# Recognition of L-rhamnose mutarotase by an antibody Fv

The target is L-rhamnose mutarotase from Lachnoclostridium phytofermentans: MVRKAFKMQLFEGQAKEYEKRHNELWPEMKEMIHEYGGSNYTIFLDEETNVLYGYIELEDEEKWDKTAETEICKKWWAFMADIMETNPDNSPVSVSLKNVFHLD

The starting Fv, numbered sequentially along each chain: VH: QVQLVQSGAEVKKPGSSVKVSCKASGYEFTDVLISWVRQAPGQGLEYLGIIILDVGVPNYNEKFKGRVTITADKSTSTAYMELSSLRSEDTAVYYCARSDYKRNTEPELNHVWGQGTMVTVSS VL: DVVMTQSPLSLPVTLGQPASISCRSSQSLLSINGENRLYWFQQRPGQSPRRLIYKASNRDSGVPDRFSGSGSGTDFTLKISRVEAEDVGVYYCMQGIRRPLTFGQGTKLEIK

The two are predicted to dock like this:
């Protein structure tokens, strides 16, 4: 079990749209996340800064890294790219956070 | 050394289409983006779109409202930009530019440019 | 779209003197990763653009050290410490934070 956290930048004024798109998460995205070993995927928004804080639990980080090669992930990234900071390949600009504590 | 060589100048009538090629010489298309930028006579630079060559996924400037199509042929190391429903204001030099990137990092945007292709739209 | 505004648009400079070009953006160019997504290009007469500066302040390989970039957020500057004849051309800033990628109007540098 790997616990991964990261932060991303949402554009100003897009909080409701971000939440709406995730409440309407495509079934194929949900299937892909679980197929590649992801679970307990939670994203928090700091409304003062529009910074998104993601948390996910992974069975295997190397397996998870292959999600970037899937067509469904690329489509989701392209769909989300108009409301958040992305790289030119549409992937979110993401900053990894250090895991400093865990309590079962 | 990487070079980008573009197809030659074109003269087109309004309402037609133009397809400009951009051939990369010297090596692999892995982790490479090709962007397309135009420059009308005496004016500044304007972005048309970008394509990730390895996967063939384009991203477009919405200003062109579906008139632009960007594609790539990995076997020939060539990217293409096609602009349809041409108007006189589309008269410009069209450039391709190469960016290198690693996933989850900022790419080195537009560090190598093609020589440009003049497209003239007149009746 | 992120609007990029350059000043001045025309910059006549005496050979050997400094030059300074301003670029302002309508939105912050500061990435979540702490880097400013601002780029400077030079276009010599009759040539394709050439990248000079990436991430606001980093010179590309082969760019003379008389070129420097500075700034953060929405305000950026390109400086040439001593203008040489080969520096004649048009200079563009470009933002890389939000699509579509956009350029400033250009600053035409001339030797007077």
């Amino acid at each position: 079990m790997v616990r991964k956290a990261f932060k991303m930048q949402l554009f100003e004024g897009q909080a409701k749209e971000y939440e709406k798109r995730h409440n309407e998460l495509w079934p194929e995205m949900k299937e892909m996340i679980h197929e590649y070993g992801g679970s307990n995927y939670t994203i928090f928004l700091d409304e003062e800064t529009n910074v998104l804080y993601g948390y996910i639990e992974l069975e295997d980080e190397e397996k998870w890294d292959k999600t970037a090669e899937t067509e469904i992930c690329k489509k989701w990234w392209a769909f989300m790219a108009d409301i958040m900071e992305t790289n030119p390949d549409n992937s979110p600009v993401s900053v990894s956070l250090k895991n400093v504590f865990h309590l079962d | 050394q990487v070079q980008l060589v573009q197809s030659g100048a074109e003269v087109k009538k309004p309402g037609s289409s133009v397809k400009v090629s951009c051939k990369a010489s010297g090596y692999e298309f892995t982790d490479v983006l090709i962007s397309w930028v135009r420059q009308a006579p005496g004016q500044g630079l304007e972005y048309l779109g970008i394509i990730i060559l390895d996967v063939g996924v384009p991203n477009y400037n919405e200003k062109f409202k579906g008139r632009v199509t960007i594609t790539a042929d990995k076997s020939t190391s060539t990217a293409y930009m096609e602009l349809s429903s041409l108007r006189s204001e589309d008269t410009a030099v069209y450039y391709c530019a190469r960016s290198d990137y690693k996933r989850n990092t900022e790419p080195e945007l537009n560090h190598v440019w093609g020589q440009g292709t003049m497209v003239t739209v007149s009746s | 779209d992120v609007v990029m505004t350059q000043s001045p648009l025309s910059l006549p400079v005496t050979l050997g003197q400094p030059a300074s070009i301003s670029c302002r953006s309508s939105q912050s160019l500061l990435s979540i990763n702490g880097e400013n997504r601002l780029y400077w290009f030079q276009q010599r007469p009759g040539q394709s653009p050439r990248r000079l500066i990436y991430k606001a302040s980093n010179r590309d390989s082969g760019v003379p050290d008389r070129f420097s970039g500075s700034g953060s957020g929405t305000d950026f500057t390109l400086k040439i410490s001593r203008v040489e004849a080969e520096d004649v051309g048009v200079y563009y800033c470009m933002q890389g934070i939000r699509r579509p990628l956009t350029f400033g109007q250009g600053t035409k540098l001339e030797i007077k």

All structures and outcomes here are computed predictions, not measurements, and real binding may differ.

## The surface around target Glu85 and Pro88

The first variant is VH Asn59Leu + VL Ser31Lys + VL Arg98Phe + VL Arg99Phe. Initially, VL Ser31 hydrogen-bonds to target Glu85, VL Arg98 rests on target Phe11, and VL Arg99 hydrogen-bonds to target Asn90, while VH Asn59 has no regular partner. Predicted affinity falls sharply, so the starting design remains the parent, the best design so far and the base for further swaps. The variant cannot be placed reliably on the target, which leaves the cause unresolved.

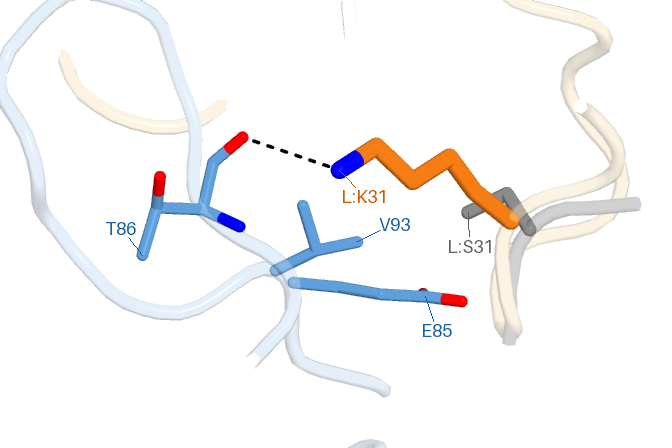
VL Ser31Lys, with the old side chain in gray, the new one in orange, and target Glu85, Thr86 and Val93 in blue. In every panel, a dashed line is a polar contact in that particular model; the discussion ignores those that don't recur across predictions.

VH Val55Trp + VH Glu106Gln + VL Ser31Asn replaces a valine against target Lys74, a glutamate grazing target Asn87, and the serine bonded to target Glu85. It is predicted to bind worse. The tryptophan touches target Lys74 and Asp89, and the glutamine meets target Val93 and bonds through its backbone to Asn87. The asparagine only brushes Glu85, so a poor fit there may offset these gains.

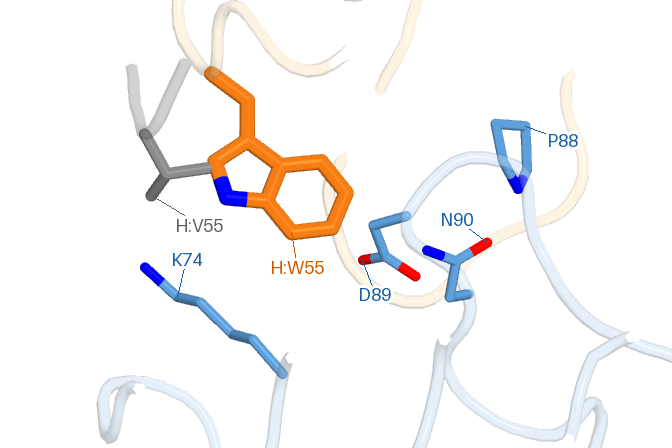
VH Val55Trp beside target Lys74, Pro88, Asp89 and Asn90.

VH Ile50Tyr enlarges a residue that scarcely reaches target Pro88. The variant outperforms in silico and becomes the parent. Tyrosine lies against the proline and hydrogen-bonds to its backbone, while VH Ile52 and VH Tyr101 also settle against it. Aromatic faces pair well with proline rings, and fuller enclosure of Pro88 plausibly explains the gain.

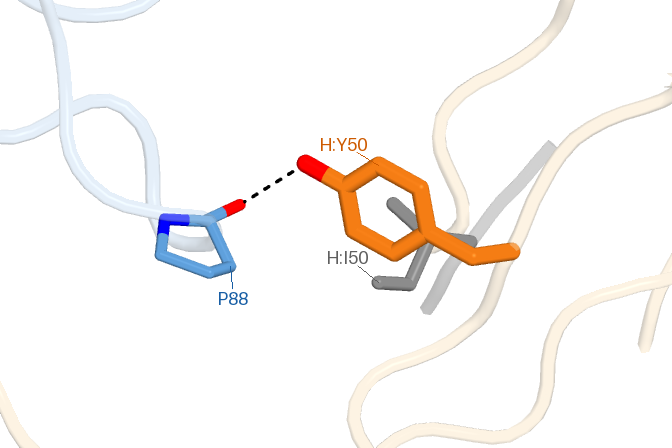
VH Ile50Tyr beside target Pro88.

## The VH loops around target Asp89

In VH Thr30Gly + VH Leu33Ile + VH Arg103Ile + VH Asn110Phe, only the arginine starts with consistent contacts, to target Asn87 and Ser91. The calculation disfavors the combination. VH Ile33 reaches target Pro88 and Asp89, VH Ile103 lies against target Ala68 and Glu69, and VH Tyr50 and Ile52 leave Pro88 for target Asn90. Removing the arginine may be costly, but no swap is isolated.

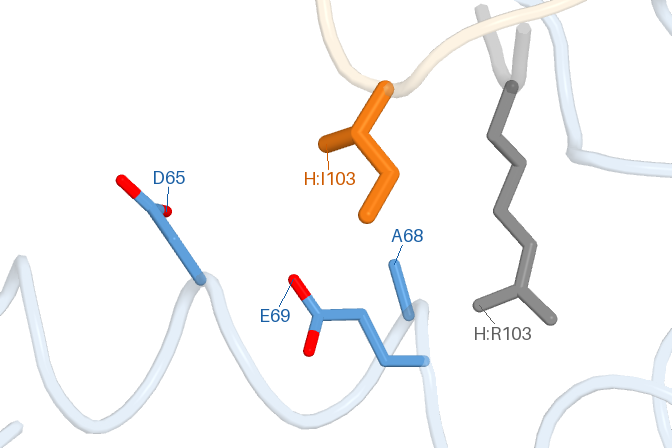
VH Arg103Ile near target Asp65, Ala68 and Glu69, with the old binder superimposed on the new pose.

Next comes VH Leu33Ile + VH Ile52Leu + VH Ser99Leu + VH Lys102Asp. Of the old residues, only VH Ile52 engages the target, at Pro88 and Asp89. Predicted affinity rises slightly, and all the swaps are carried forward. VH Ile33 covers target Pro88 and Asp89, VH Leu99 meets Pro88, and VH Leu52 retains Asp89, while VH Asp102 stays unengaged. VH Asp31 gains a salt bridge to target Lys74, and VH Tyr50 shifts to target Asn90. New aliphatic cover for the proline may contribute, though the gain belongs to the set.

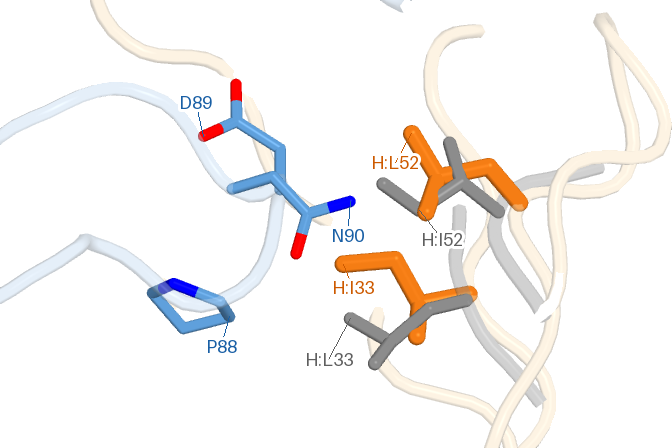
VH Ile52Leu + VH Leu33Ile near target Pro88, Asp89 and Asn90, with the old binder overlaid on the new pose.

VH Leu52Thr + VH Arg103Thr + VL Arg98Met alters the leucine on target Asp89, the VH arginine that now rests on target Trp77 and forms a salt bridge with Asp89, and the VL arginine on target Phe11. Predicted binding is about unchanged, and the parent stays. Methionine keeps the Phe11 contact, but VH Thr52 only skims target Asn90 and VH Thr103 disengages. The contacts do not explain why this costs so little.

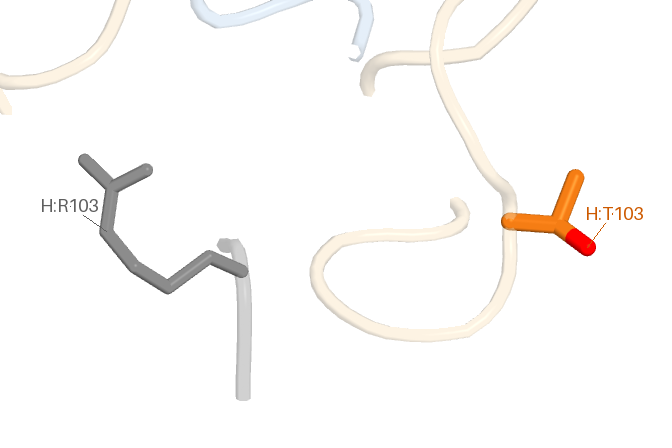
VH Arg103Thr, with the old binder overlaid on the new pose and no target residue near enough to draw.

VH Tyr50Leu removes the side chain that touches and hydrogen-bonds to target Asn90. The calculation is essentially indifferent, and the swap is not kept. Leucine only grazes target Pro88 and Asn90, while VH Leu52 and Val57 gain contact with target Lys74. The tyrosine appears dispensable in this parent, perhaps because other residues now cover the proline.

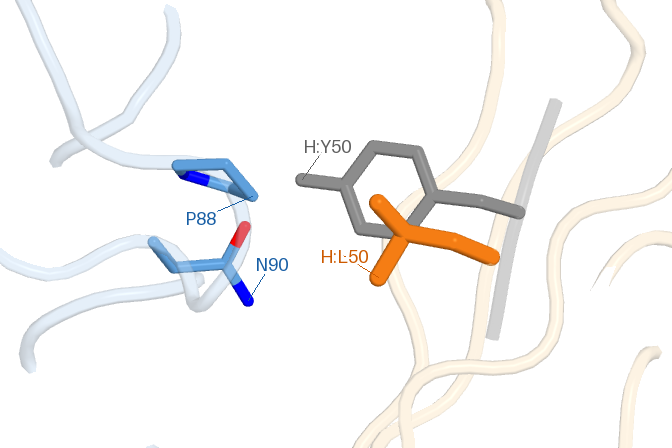
VH Tyr50Leu beside target Pro88 and Asn90.

## The VL loops and their VH neighbors

VL Ile97Arg + VL Arg98Tyr + VL Arg99Tyr changes adjacent residues. The first touches target Glu85 and the second target Phe11, while the third rests on target Ala81 and hydrogen-bonds to target Thr86 and Asn90. The variant underperforms in silico. VL Arg97 forms a salt bridge with Glu85 and VL Tyr98 keeps Phe11, but VL Tyr99 merely leans on target Asp82. The lost hydrogen bonds, along with the broken bridge from VH Asp31 to target Lys74, may outweigh the new ion pair.

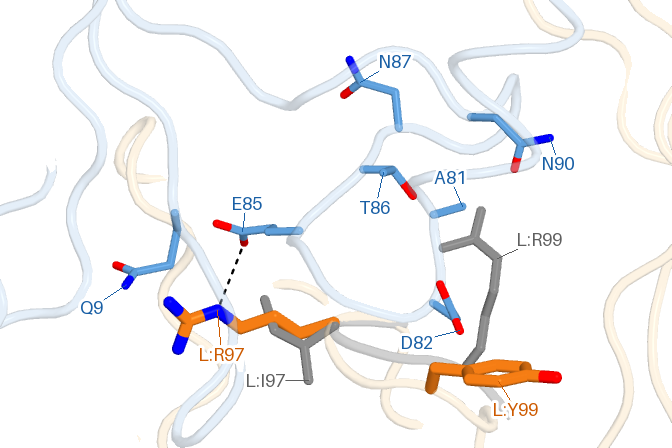
VL Arg99Tyr + VL Ile97Arg among target Gln9, Ala81, Asp82, Glu85, Thr86, Asn87 and Asn90.

In VH Tyr50Lys + VH Glu108Leu + VL Ser31Arg + VL Arg37Ser, the outgoing tyrosine bonds to target Asn90 and the glutamate brushes target Pro88. VL Ser31 bonds to target Glu85, and VL Arg37 to target Asn87 and the Thr86 backbone. These swaps are expected to hurt. VH Lys50 and VL Arg31 bond to the target backbone at Pro88 and Thr86 respectively, but VH Leu108 and VL Ser37 find no partner. VH Arg103 also approaches target Lys74, so charge repulsion may play a part.

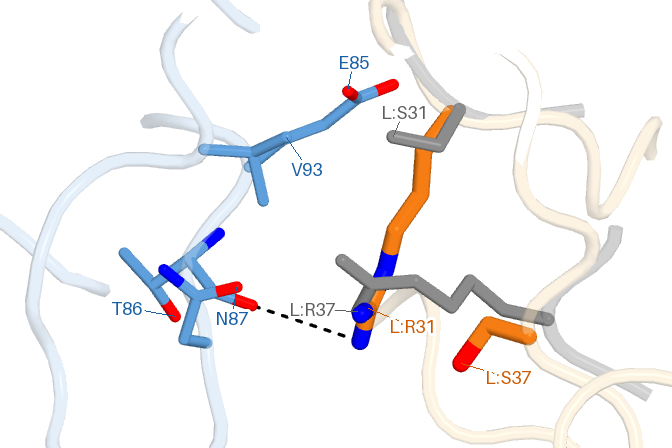
VL Ser31Arg + VL Arg37Ser beside target Glu85, Thr86, Asn87 and Val93.

VH Tyr50Leu + VH Leu52Asn + VL Arg98Trp replaces residues touching target Asn90, Asp89 and Phe11, respectively. It is predicted to bind far worse. Tryptophan retains Phe11, but the new VH residues make little or no contact, and VH Ile33 leaves target Pro88 and Asp89. A looser hold on that loop is a possible cause. Since VH Tyr50Leu alone is neutral, the other swaps or their combination are implicated.

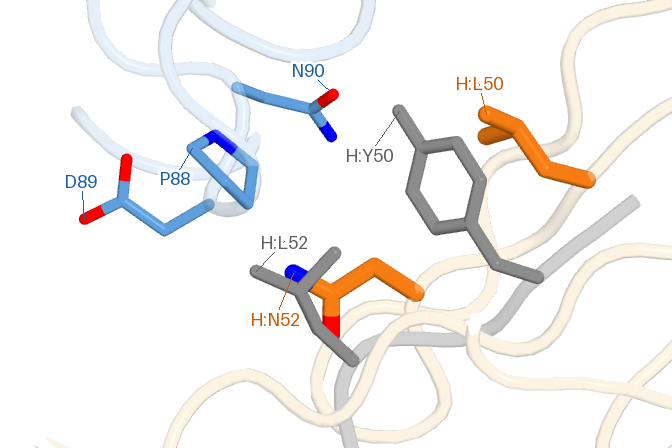
VH Leu52Asn + VH Tyr50Leu beside target Pro88, Asp89 and Asn90.

## The charged patch at target Lys74 and Asp89

VH Arg103Ile, now on its own, replaces the residue that lies on target Trp77 and pairs with target Asp89. Predicted affinity falls. Isoleucine makes no lasting contact, and VH Leu52 also loses Asp89. Arginine's reach and charge probably suit this aromatic and acidic site, although the neutral variant containing VH Thr103 shows that its loss can be tolerated in another context.

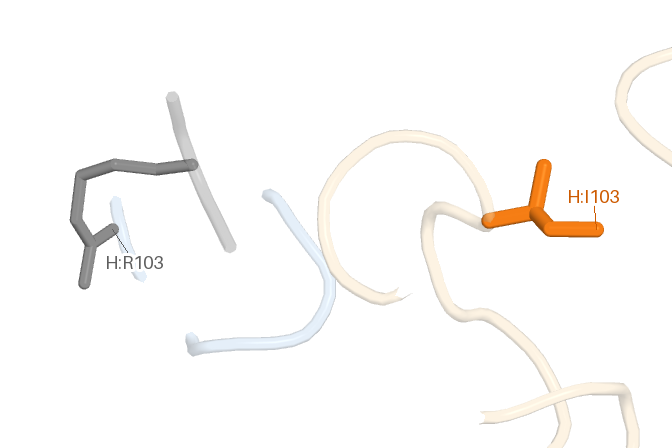
VH Arg103Ile, with the old binder superimposed on the new pose and no target residue within drawing range.

VH Asp54Gln + VL Ile97Trp + VL Arg98Ile + VL Arg99Tyr changes an aspartate bridged to target Lys74, along with the VL stretch contacting target Glu85, Phe11, Ala81, Thr86 and Asn90. The calculation strongly disfavors it. Glutamine hydrogen-bonds to Lys74, tryptophan spreads over target Gln9, Phe11 and Glu85, and isoleucine keeps Phe11, but tyrosine is unengaged. VH Tyr50 also loses Asn90. Extra nonpolar contact seems a poor substitute for the lost polar pairings.

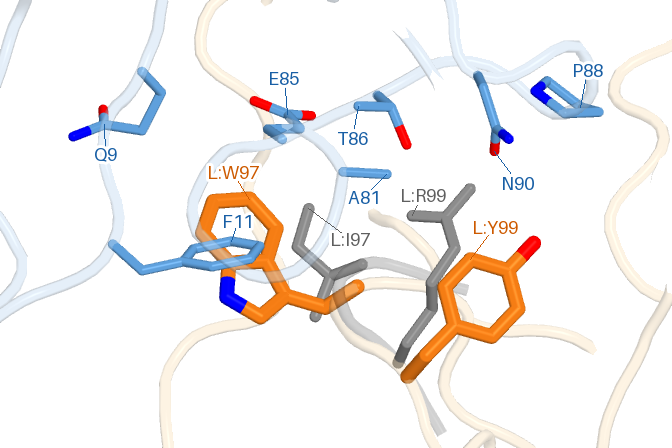
VL Ile97Trp + VL Arg99Tyr among target Gln9, Phe11, Ala81, Glu85, Thr86, Pro88 and Asn90.

VH Asp54Trp + VH Tyr101Ser + VH Glu108Trp replaces that same partner of target Lys74, a tyrosine against target Asn87 and Asp89, and a glutamate at the edge of target Pro88. The variant underperforms in silico. VH Trp108 meets Pro88, but VH Ser101 keeps only Asp89 and VH Trp54 has no stable contact. The missing salt bridge and tyrosine ring may each contribute.

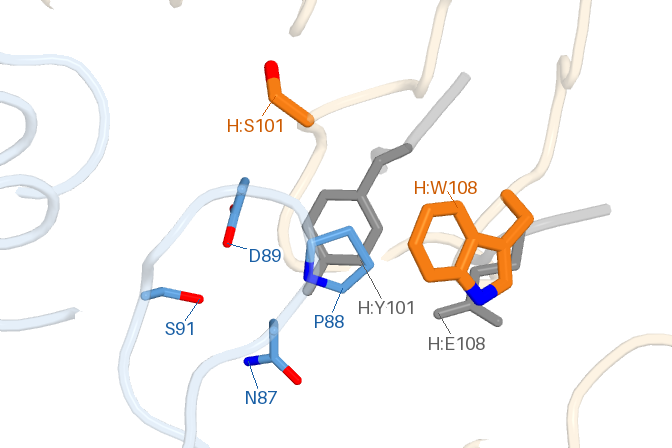
VH Tyr101Ser + VH Glu108Trp beside target Asn87, Pro88, Asp89 and Ser91.

VH Leu52Glu puts an acid in place of the leucine touching target Asp89. Predicted affinity holds roughly level, and the parent is retained. Glutamate does not engage the target, while the VH Thr30 backbone bonds to target Lys74 and VH Val55 meets target Lys75. These helix contacts may compensate, or the leucine may contribute little.

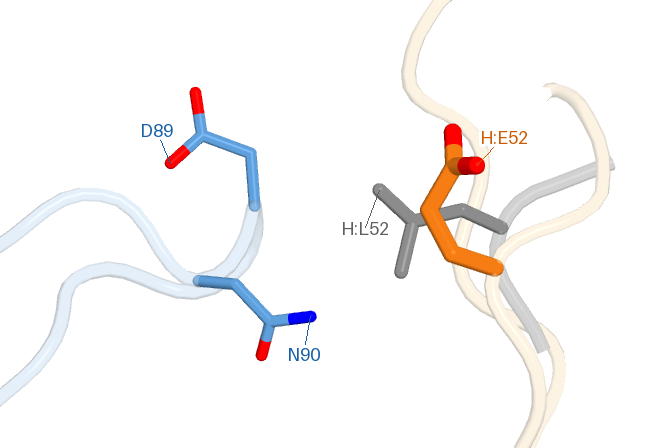
VH Leu52Glu beside target Asp89 and Asn90.

VH Asp54Tyr + VH Arg103His + VL Arg37Glu + VL Arg98Tyr changes the VH partners of target Lys74, Trp77 and Asp89 and the VL partners of target Thr86, Asn87 and Phe11. It is expected to hurt greatly. Of the new residues, only VL Tyr98 holds a contact, with Phe11. Removing salt bridges and hydrogen bonds together is the likely cause.

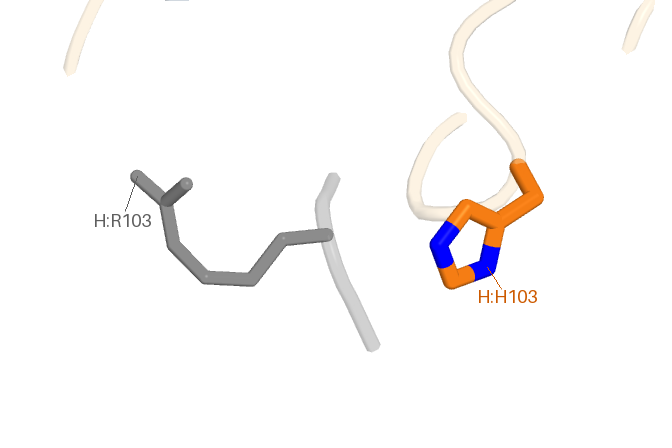
VH Arg103His, with the old binder overlaid on the new pose and no target residue close enough to show.

## The contacts near target Asn90 and Val93

VH Thr30Gly + VH Tyr50Ile + VL Ser31Ala replaces an unengaged threonine, the tyrosine bonded to target Asn90, and the serine bonded to target Glu85. It is predicted to bind slightly better and becomes the parent. Glycine remains out of contact, the restored isoleucine skims target Pro88 and Asn90, and alanine grazes target Glu85 and Val93. These contacts do not account for the gain, but they suggest that the lost hydrogen bonds are dispensable.

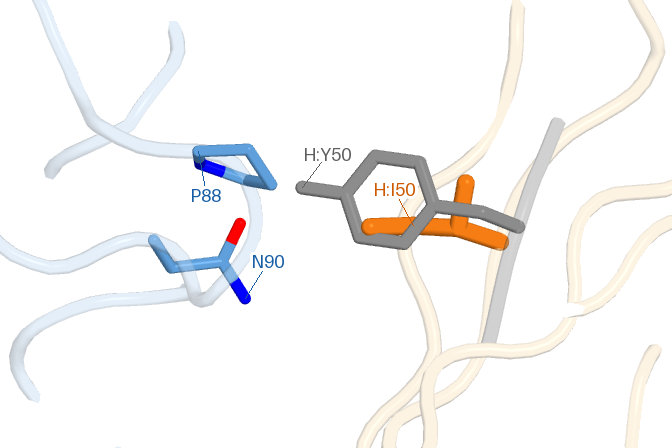
VH Tyr50Ile beside target Pro88 and Asn90.

VL Asn33Asp adds a charge to a residue resting on target Val93. Predicted binding hardly moves, and the swap is not adopted. Aspartate keeps the contact, probably because its shape is similar, although VL Arg37 loses its hydrogen bonds to target Thr86 and Asn87.

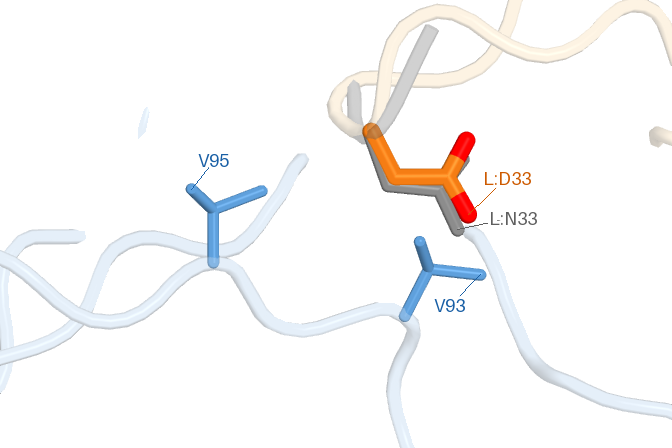
VL Asn33Asp beside target Val93 and Val95.

## The whole interface

The best design overall carries VH Thr30Gly + VH Leu33Ile + VH Ile52Leu + VH Ser99Leu + VH Lys102Asp + VL Ser31Ala. It is predicted to bind far better than the start, with a confidently modelled interface.

Its sequence is: VH: QVQLVQSGAEVKKPGSSVKVSCKASGYEFGDVIISWVRQAPGQGLEYLGIILLDVGVPNYNEKFKGRVTITADKSTSTAYMELSSLRSEDTAVYYCARLDYDRNTEPELNHVWGQGTMVTVSS VL: DVVMTQSPLSLPVTLGQPASISCRSSQSLLAINGENRLYWFQQRPGQSPRRLIYKASNRDSGVPDRFSGSGSGTDFTLKISRVEAEDVGVYYCMQGIRRPLTFGQGTKLEIK

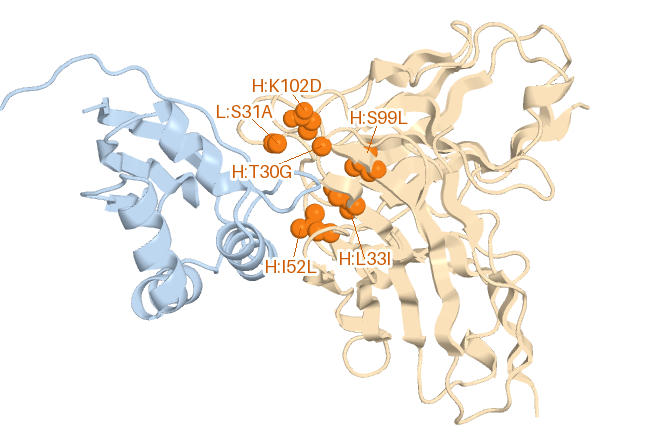
The final complex, with the target in pale blue, the binder in pale orange, and side chains that differ from the start as orange spheres.

The predictions favor a binder that surrounds the target loop from Glu85 to Asn90. Target Pro88 takes nonpolar cover from aliphatic VH Ile33 and Leu99 and aromatic VH Tyr101, with VH Glu108 alongside. Complementary charges lie nearby: acidic VH Asp31 and Asp54 pair with target Lys74, and VH Arg103 pairs with target Asp89 while resting on target Ala68 and Trp77.

On the VL side, Ile32, never varied, fills a patch formed by target Lys7, Met8, Gln9, Val51 and Val93. Long hydrogen-bond donors appear to suit VL 37 and 99, where arginines reach target Thr86, Asn87 and Asn90. A small residue is favored at VL 31. VH 50 and 52 accept several side chains, and VL 98 touches target Phe11 with many, though keeping that contact does not ensure good predicted binding.

The calculation argues against isoleucine at VH 103. Less certainly, because the evidence comes from combined swaps, it also disfavors aromatics at VL 99, larger residues at VL 31 or 97, and replacing VH Asp54 or VL Arg37. Above all, it disfavors giving up several polar pairings at once in exchange for bulk.